The target is an N-(5'-phosphoribosyl)anthranilate isomerase from Secundilactobacillus: MTQIKICGIRTSHDADVVNQTQPDFAGFVFAAGKHQIELAQAKRLRAEIDAQIPTVGVFVDAQLAEMVMAVDSGAINFVQLHGHESEGLVKQLQDHRIPVINMVGKQVRPTIAEYVMVDAGKGSGQQLNWSAIRPTNQSLVLAGGLNPTNLEQAIQTVHPDMIDLSSGVETDGEKDMVKLREVVTLAHKRS

The starting design is a 64-residue minibinder: MSLEEFLEKFEDFLEFFEERLEESGSSSEEEASLYRQYFFFYRFYKRQFERFERREERRERRER

Predicted starting complex, target first:
């Protein structure tokens, strides 16, 4: 069984779809981009999302104090580093007992973070990019261009501990109930 | 993560969050947030310990 994170939660509609489909994690993006929200909105959405679903804050090269404050506010439980953050910053987060997802690029490399994330990019359906990901004893998160049509093959090729989806489960910029139900079912399928 | 590493992490969790709860003197909402953080941290490391045990069991079978 593979864990699943649904990222880019922005609206009460998205929160409702998360509650109906029960992914293992829900993500808020604080970094610049189309999914960006502010901490105040993340706090409102946290209150709308089932308490048993942990939330992840996604940052790019943010300061430690900002990330600690977001956790202390109750908005997020995990920090995802998606820039070029150092292992020293990971250690500082861990000193605050904040678990870390560290995106390290397209290929696994060592990190002291609780999860290592690889972003395999927008593959054209080519399995060679996924098959080139090296084995690791670390808890592996696979991200990048995942959707209902490619997810099963990505899981079977990479064998990740967790998959991360965002725009690949949206229709017209909103989280799509049918797509999320499909991908959560696929992730939680017995292997 | 071995059993010993898991138990050290668990004990460290308890001490850290108990100190935060004692220092808080704060609203029930802040306390609930701390309990959720502790629960998610514990749940993650319990899963890592279980993953490690399954891999060790498979390795021992192959080496026999």
């Amino acid at each position: 069984m593979t864990q699943i994170k649904i990222c880019g939660i922005r609206t009460s509609h998205d929160a409702d779809v998360v509650n109906q489909t029960q992914p293992d994690f829900a993500g808020f993006v604080f970094a610049a981009g189309k999914h960006q929200i502010e901490l105040a909105q993340a706090k409102r959405l946290r209150a709308e999302i089932d308490a048993q679903i942990p939330t992840v804050g996604v940052f790019v090269d943010a300061q430690l104090a900002e990330m600690v404050m977001a956790v202390d506010s109750g908005a997020i439980n995990f920090v995802q580093l998606h820039g070029h953050e150092s292992e020293g910053l990971v250690k500082q987060l861990q000193d605050h007992r904040i678990p870390v997802i560290n995106m390290v690029g397209k290929q696994v490399r060592p990190t002291i973070a609780e999860y290592v994330m690889v972003d395999a990019g927008k593959g054209s359906g080519q399995q060679l990019n996924w098959s080139a990901i090296r084995p690791t004893n670390q808890s592996l998160v696979l991200a990048g261009g995942l959707n209902p049509t490619n997810l099963e093959q990505a899981i079977q090729t990479v064998h990740p501990d967790m998959i991360d989806l965002s725009s690949g489960v949206e229709t017209d910029g909103e989280k799509d109930m049918v797509k999320l139900r499909e991908v959560v079912t696929l992730a939680h399928k017995r292997s | 993560m071995s059993l010993e590493e898991f138990l050290e992490k668990f004990e460290d969790f308890l001490e850290f969050f108990e100190e935060r709860l004692e220092e808080s003197g704060s609203s029930s909402e802040e306390e609930a947030s701390l309990y959720r953080q502790y629960f998610f941290f514990y749940r993650f490391y319990k899963r890592q310990f279980e993953r490690f045990e399954r891999r060790e069991e498979r390795r021992e079978r192959r080496e026999r």

The binder's first helix lies beside the target's H96 and R97, while its second runs past the target's Q52, P54, N77 and E114 toward S139. All structures and outcomes here come from a prediction model, and real binding may differ. Each candidate mutates the reference, the best design so far.

## Candidate 1: F13W

The binder's F13, in the first helix, has no stable target contact. Would F13W hurt how this binder sticks?

No, it likely has no real effect, and the reference stays. The larger ring reaches the target's R97 and P99, with no clear predicted benefit.

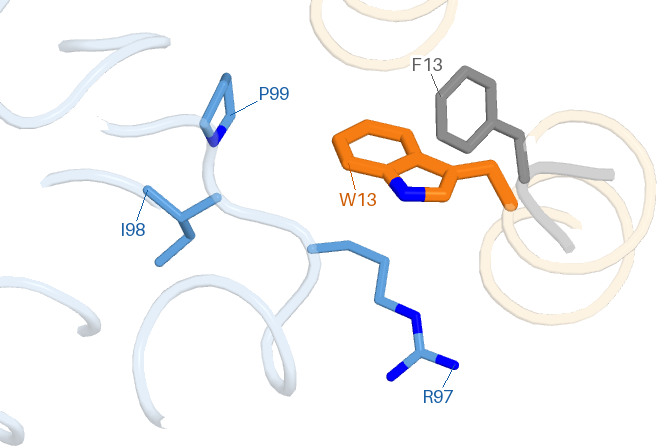
F13W beside the target's R97, I98 and P99, with the old side chain gray, the new one orange and target residues blue. Only one of the repeated predictions is pictured each time, with dashes for its possible hydrogen bonds; the discussion ignores those that don't recur across predictions.

## Candidate 2: D12N+F16I+F40R

The binder's D12 forms a salt bridge with the target's R97, F16 rests against H96 and R97, and F40, in the second helix, covers Q52, I53, P54 and N77. Would you expect D12N+F16I+F40R to help engagement?

No, it should hinder it severely, and it is discarded. The model cannot place the binder reliably. A charge and two rings disappear together, so no single mutation can be blamed.

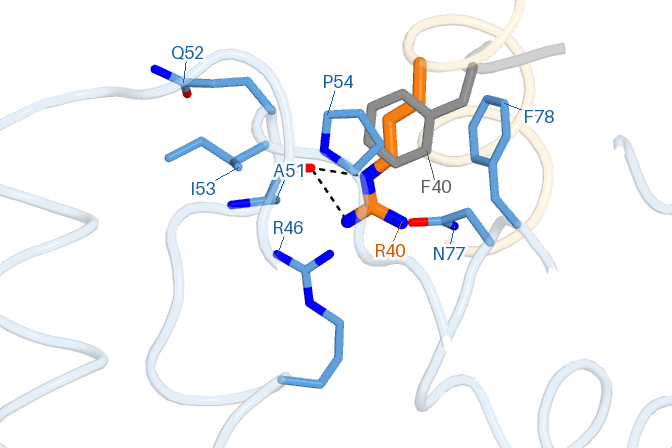
F40R with the target's Q52, I53, P54 and N77.

## Candidate 3: F16H

The binder's F16 leans on the target's H96 and R97. If the reference acquires F16H, which way would binding move?

Downward, most likely, so F16 stays. Histidine keeps R97 but loses H96, suggesting that a smaller, more polar ring covers this surface less well.

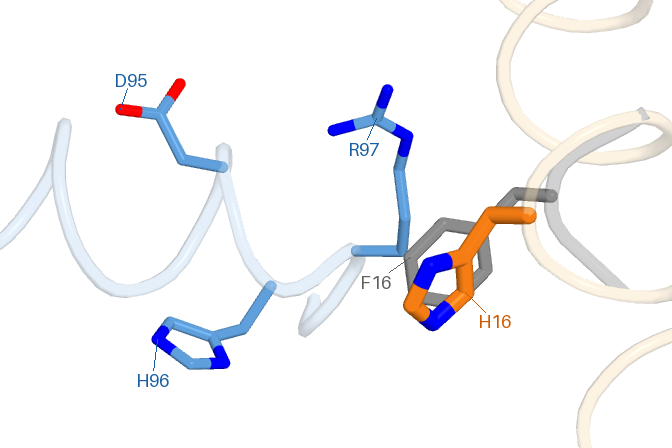
F16H near the target's D95, H96 and R97.

## Candidate 4: S33I

The binder's S33, in the second helix, only grazes the target's G74. Would S33I weaken binding?

No, it should actually help, and this becomes the reference. Isoleucine settles against G74, whose lack of a side chain probably leaves room for a nonpolar group.

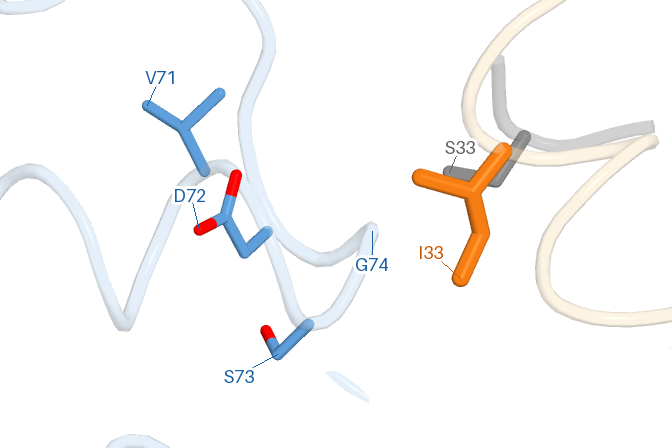
S33I beside the target's V71, D72, S73 and G74.

## Candidate 5: D12Y+R43T+F44Q

The binder's D12 pairs with the target's R97, R43 hydrogen-bonds to the Q52 backbone, and F44 lies on F78, E114 and Y115. Should D12Y+R43T+F44Q improve engagement?

No, predicted binding falls sharply, and the mutations are dropped. Y12 hydrogen-bonds to R97 and Q44 keeps the old neighbors, but T43 loses its hold. Shortening position 43, removing the ring at 44 or losing the salt bridge could each contribute.

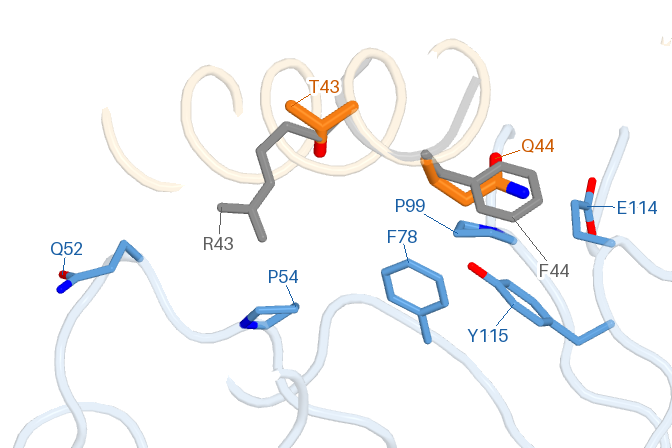
F44Q and R43T with the target's Q52, F78, E114 and Y115.

## Candidate 6: F16E

Suppose the binder's F16, which contacts the target's H96 and R97, undergoes F16E. Where would binding go?

Most likely down, so the reference stands. Glutamate could in principle pair with R97, yet it finds no lasting partner, and the binder's D12 loses its salt bridge too. Charge seems a poor substitute for the ring.

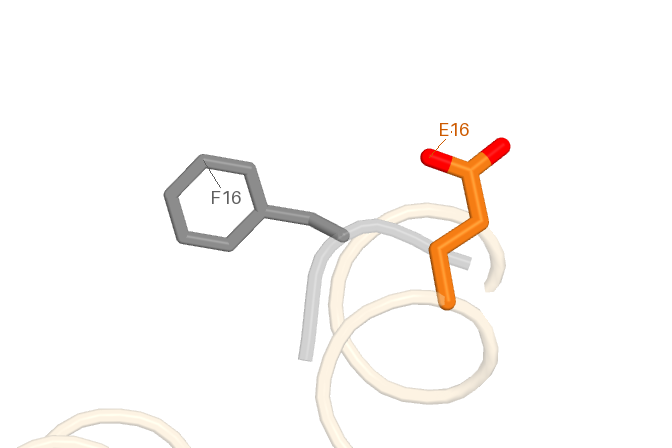
F16E, with the old binder overlaid on the new pose and no target residue near enough to draw.

## Candidate 7: F13L

In the current reference, the binder's F13 touches the target's R97. Would F13L hurt binding?

No, it is predicted to help, and it is carried forward. Leucine still meets R97. The binder's F17 now reaches R97 too, R36 hydrogen-bonds to the target's G74 backbone, and Q37 meets V71, although Y45 loses its bond to E114. Leucine may let the helices seat differently.

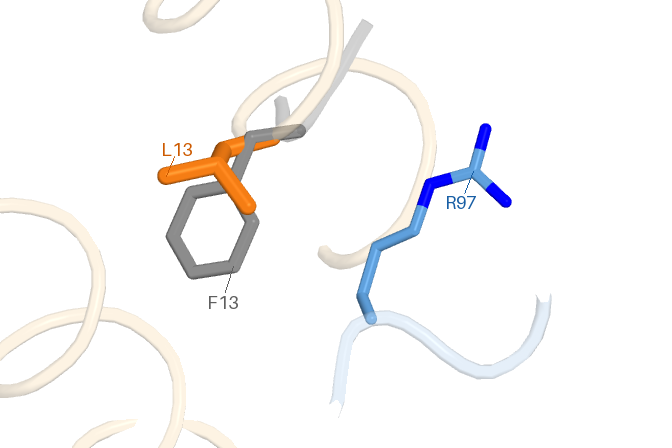
F13L next to the target's R97.

## Candidate 8: F16D+R47H+R62E

The binder's F16 contacts the target's H96 and R97, R47 hydrogen-bonds to Q3, and R62 has no regular partner. Would you expect F16D+R47H+R62E to help?

No, it should hinder engagement, and it is set aside. D16 forms a salt bridge with R97, but the binder's D12, L13 and F17 lose their links to that arginine. H47 scarcely reaches Q3, and E62 stays unengaged. The new bridge apparently cannot offset the losses.

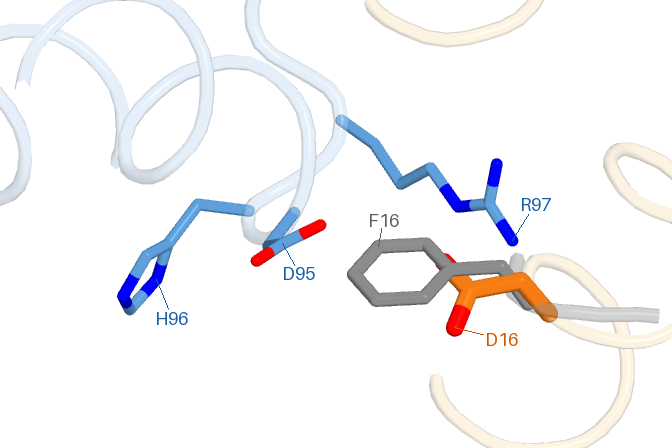
F16D near the target's D95, H96 and R97.

## Candidate 9: L13W

The binder's L13 sits against the target's R97. Which direction would L13W move binding?

Downward, in the prediction, so leucine stays. Tryptophan keeps R97, but several contacts vanish, including the binder's F17 with R97 and Q37 with V71. In this setting, its bulk may undo the seating that leucine allows.

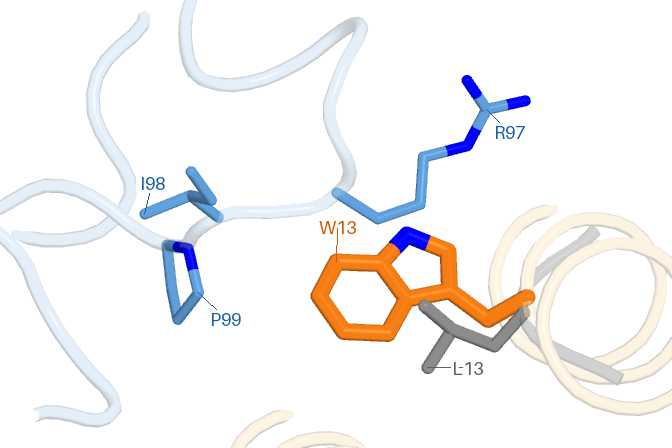
L13W beside the target's R97, I98 and P99.

## Candidate 10: D12E+F16E+F41Y

The binder's D12 and F16 both engage the target's R97, and F41 lies against R97, P99 and E114. Would D12E+F16E+F41Y hurt binding?

Yes, it is predicted to, and the reference is unchanged. E16 takes over the salt bridge while E12 loses contact. Y41 adds contact with I98 and a hydrogen bond to E114. Losing F16 is a plausible cause, given candidate 6, though tyrosine's own effect is unresolved.

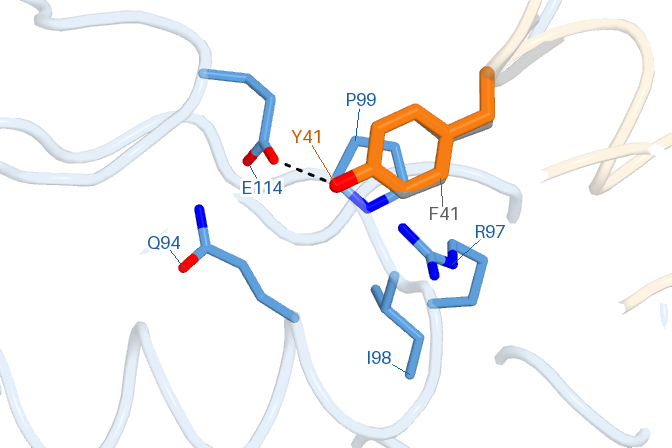
F41Y with the target's R97, I98, P99 and E114.

## Candidate 11: F6R

The binder's F6, early in the first helix, makes no consistent target contact. Should F6R help engagement?

No, it is expected to hinder it greatly, and it is not kept. R6 finds no partner either, while the binder's R36 and Q37 lose the target's G74 and V71. The effect seems indirect, and the contacts do not explain its size.

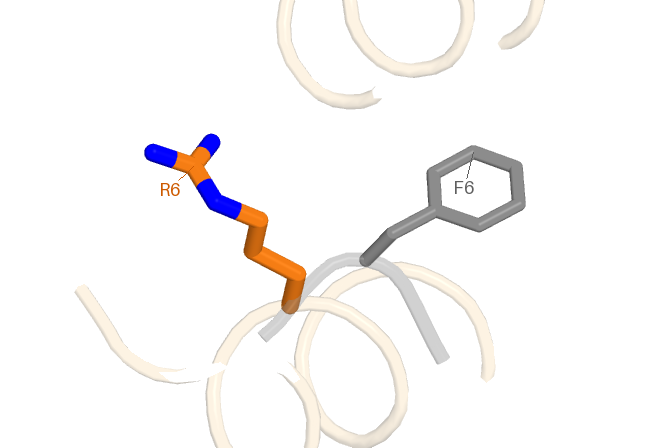
F6R, with no target residue near enough to draw.

## Candidate 12: F40I

The binder's F40 spans the target's Q52, I53, P54 and N77. If the reference acquires F40I, where does binding go?

Steeply downward, most likely, so F40 stays. Isoleucine retains only P54 and N77. It is nonpolar too, but apparently lacks the ring's reach and flat face.

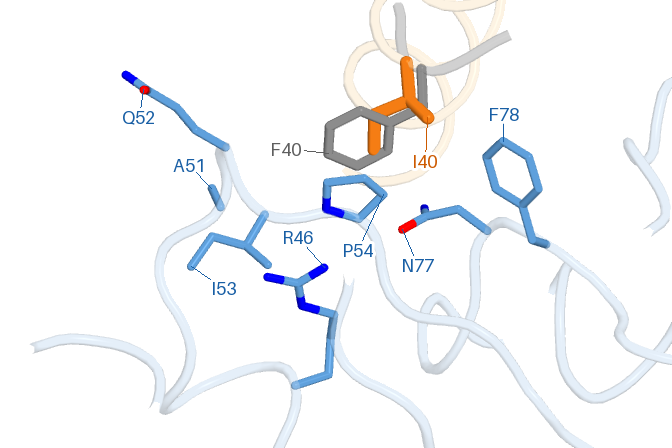
F40I with the target's Q52, I53, P54 and N77.

## Candidate 13: F41Q

The binder's F41 nestles against the target's R97, P99 and E114. Would F41Q weaken binding?

Yes, the predicted loss is large, and F41 is retained. Glutamine trades that packing for a hydrogen bond to the R97 backbone, and the binder's D12, L13 and F16 also lose contacts. The ring may help position both helices.

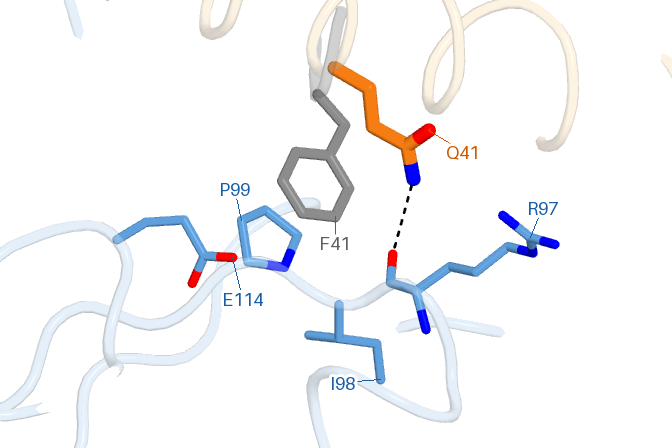
F41Q with the target's R97, I98, P99 and E114.

## Candidate 14: D12G+F40Y+R51E

The binder's D12 pairs with the target's R97, F40 covers the patch around P54, and R51 bonds to S139 and D161. Would you expect D12G+F40Y+R51E to help?

No, it should hinder engagement badly, and the reference holds. G12 hardly reaches R97, Y40 swaps Q52 for a hydrogen bond to the A51 backbone, and E51 disengages. Glycine may loosen the helix and D161 may repel glutamate, but the causes cannot be separated.

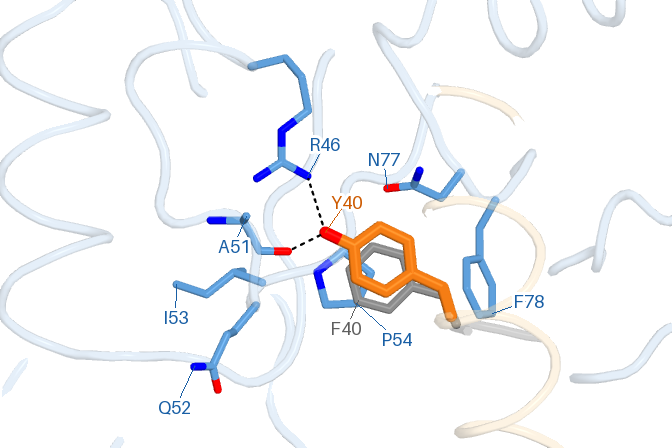
F40Y with the target's A51, Q52, I53, P54 and N77.

## Candidate 15: F6R+D12E+L13W

The binder's F6 has no fixed target partner, while D12 and L13 engage the target's R97. Which way would F6R+D12E+L13W move binding?

Upward, most likely, making this the reference. R6 brushes N137 and E12 gives up the salt bridge, while W13 spreads across Q94, R97, I98 and P99. The binder's F10 and F39 also gain the target's E114 and Q52, respectively. F6R and L13W each fare worse alone, so the benefit seems to depend on the combination, perhaps through a shift of the first helix.

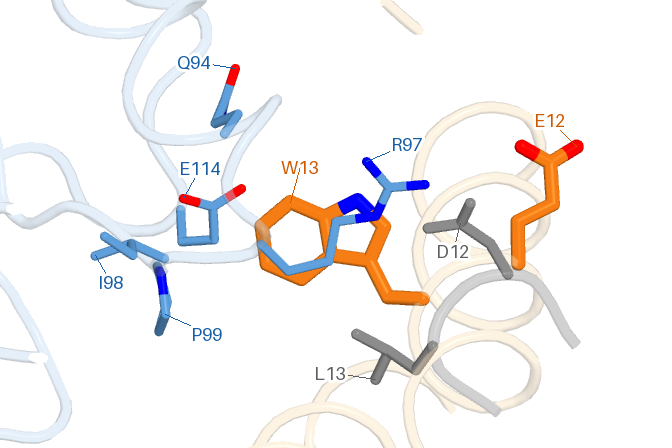
L13W and D12E with the target's Q94, R97, I98 and P99.

## Candidate 16: F40I

In this new reference, the binder's F40 still covers the target's Q52, I53, P54 and N77. Would F40I hurt here?

Yes, heavily in the prediction, so it is dropped. Isoleucine again loses Q52 and I53. The binder's R6 gains hydrogen bonds to the target's backbone at T111, I112 and A113, which apparently cannot replace the ring.

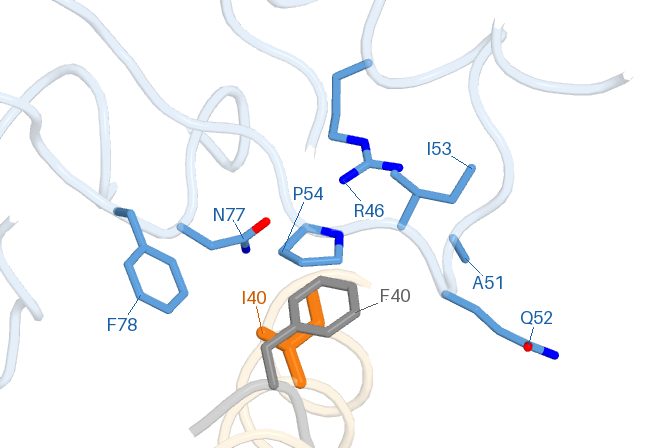
F40I in this reference, with the target's Q52, I53, P54 and N77.

## What the target favors

The best design is candidate 15, carrying F6R+D12E+F13W+S33I relative to the start: MSLEERLEKFEEWLEFFEERLEESGSSSEEEAILYRQYFFFYRFYKRQFERFERREERRERRER

It is predicted to bind far better than the starting design, with a confidently modelled interface.

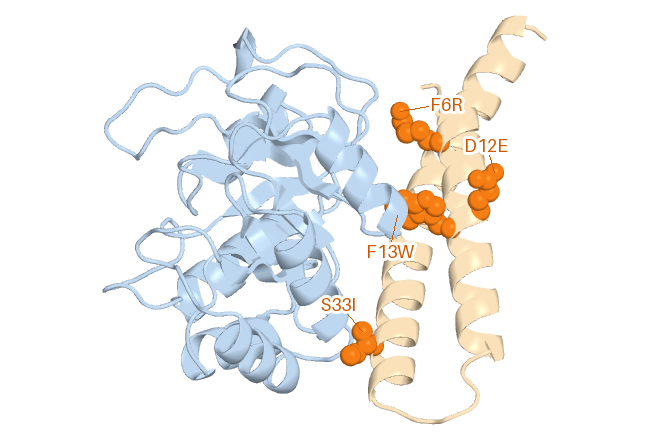
The final complex, with the target pale blue, the binder pale orange and side chains that differ from the start as orange spheres.

The predictions favor nonpolar, largely aromatic coverage of this site. They support phenylalanine at binder position 40 over the target's P54 patch, at 41 by P99 and at 16 against R97, plus isoleucine at 33 against G74. Position 13 depends on context: leucine leads until tryptophan arrives together with R6 and E12.

The binder's F44 also lies on the target's E114 and Y115, while Q37, R43, R47, Q48 and R51 supply hydrogen bonds to N77, Q52, Q3 and the S139 loop. None of these binder residues is tested alone.

The predictions argue against isoleucine at 40, glutamine at 41, histidine or an acid at 16, and F6R by itself. A salt bridge to the target's R97 appears dispensable, since the best design instead surrounds that arginine with rings.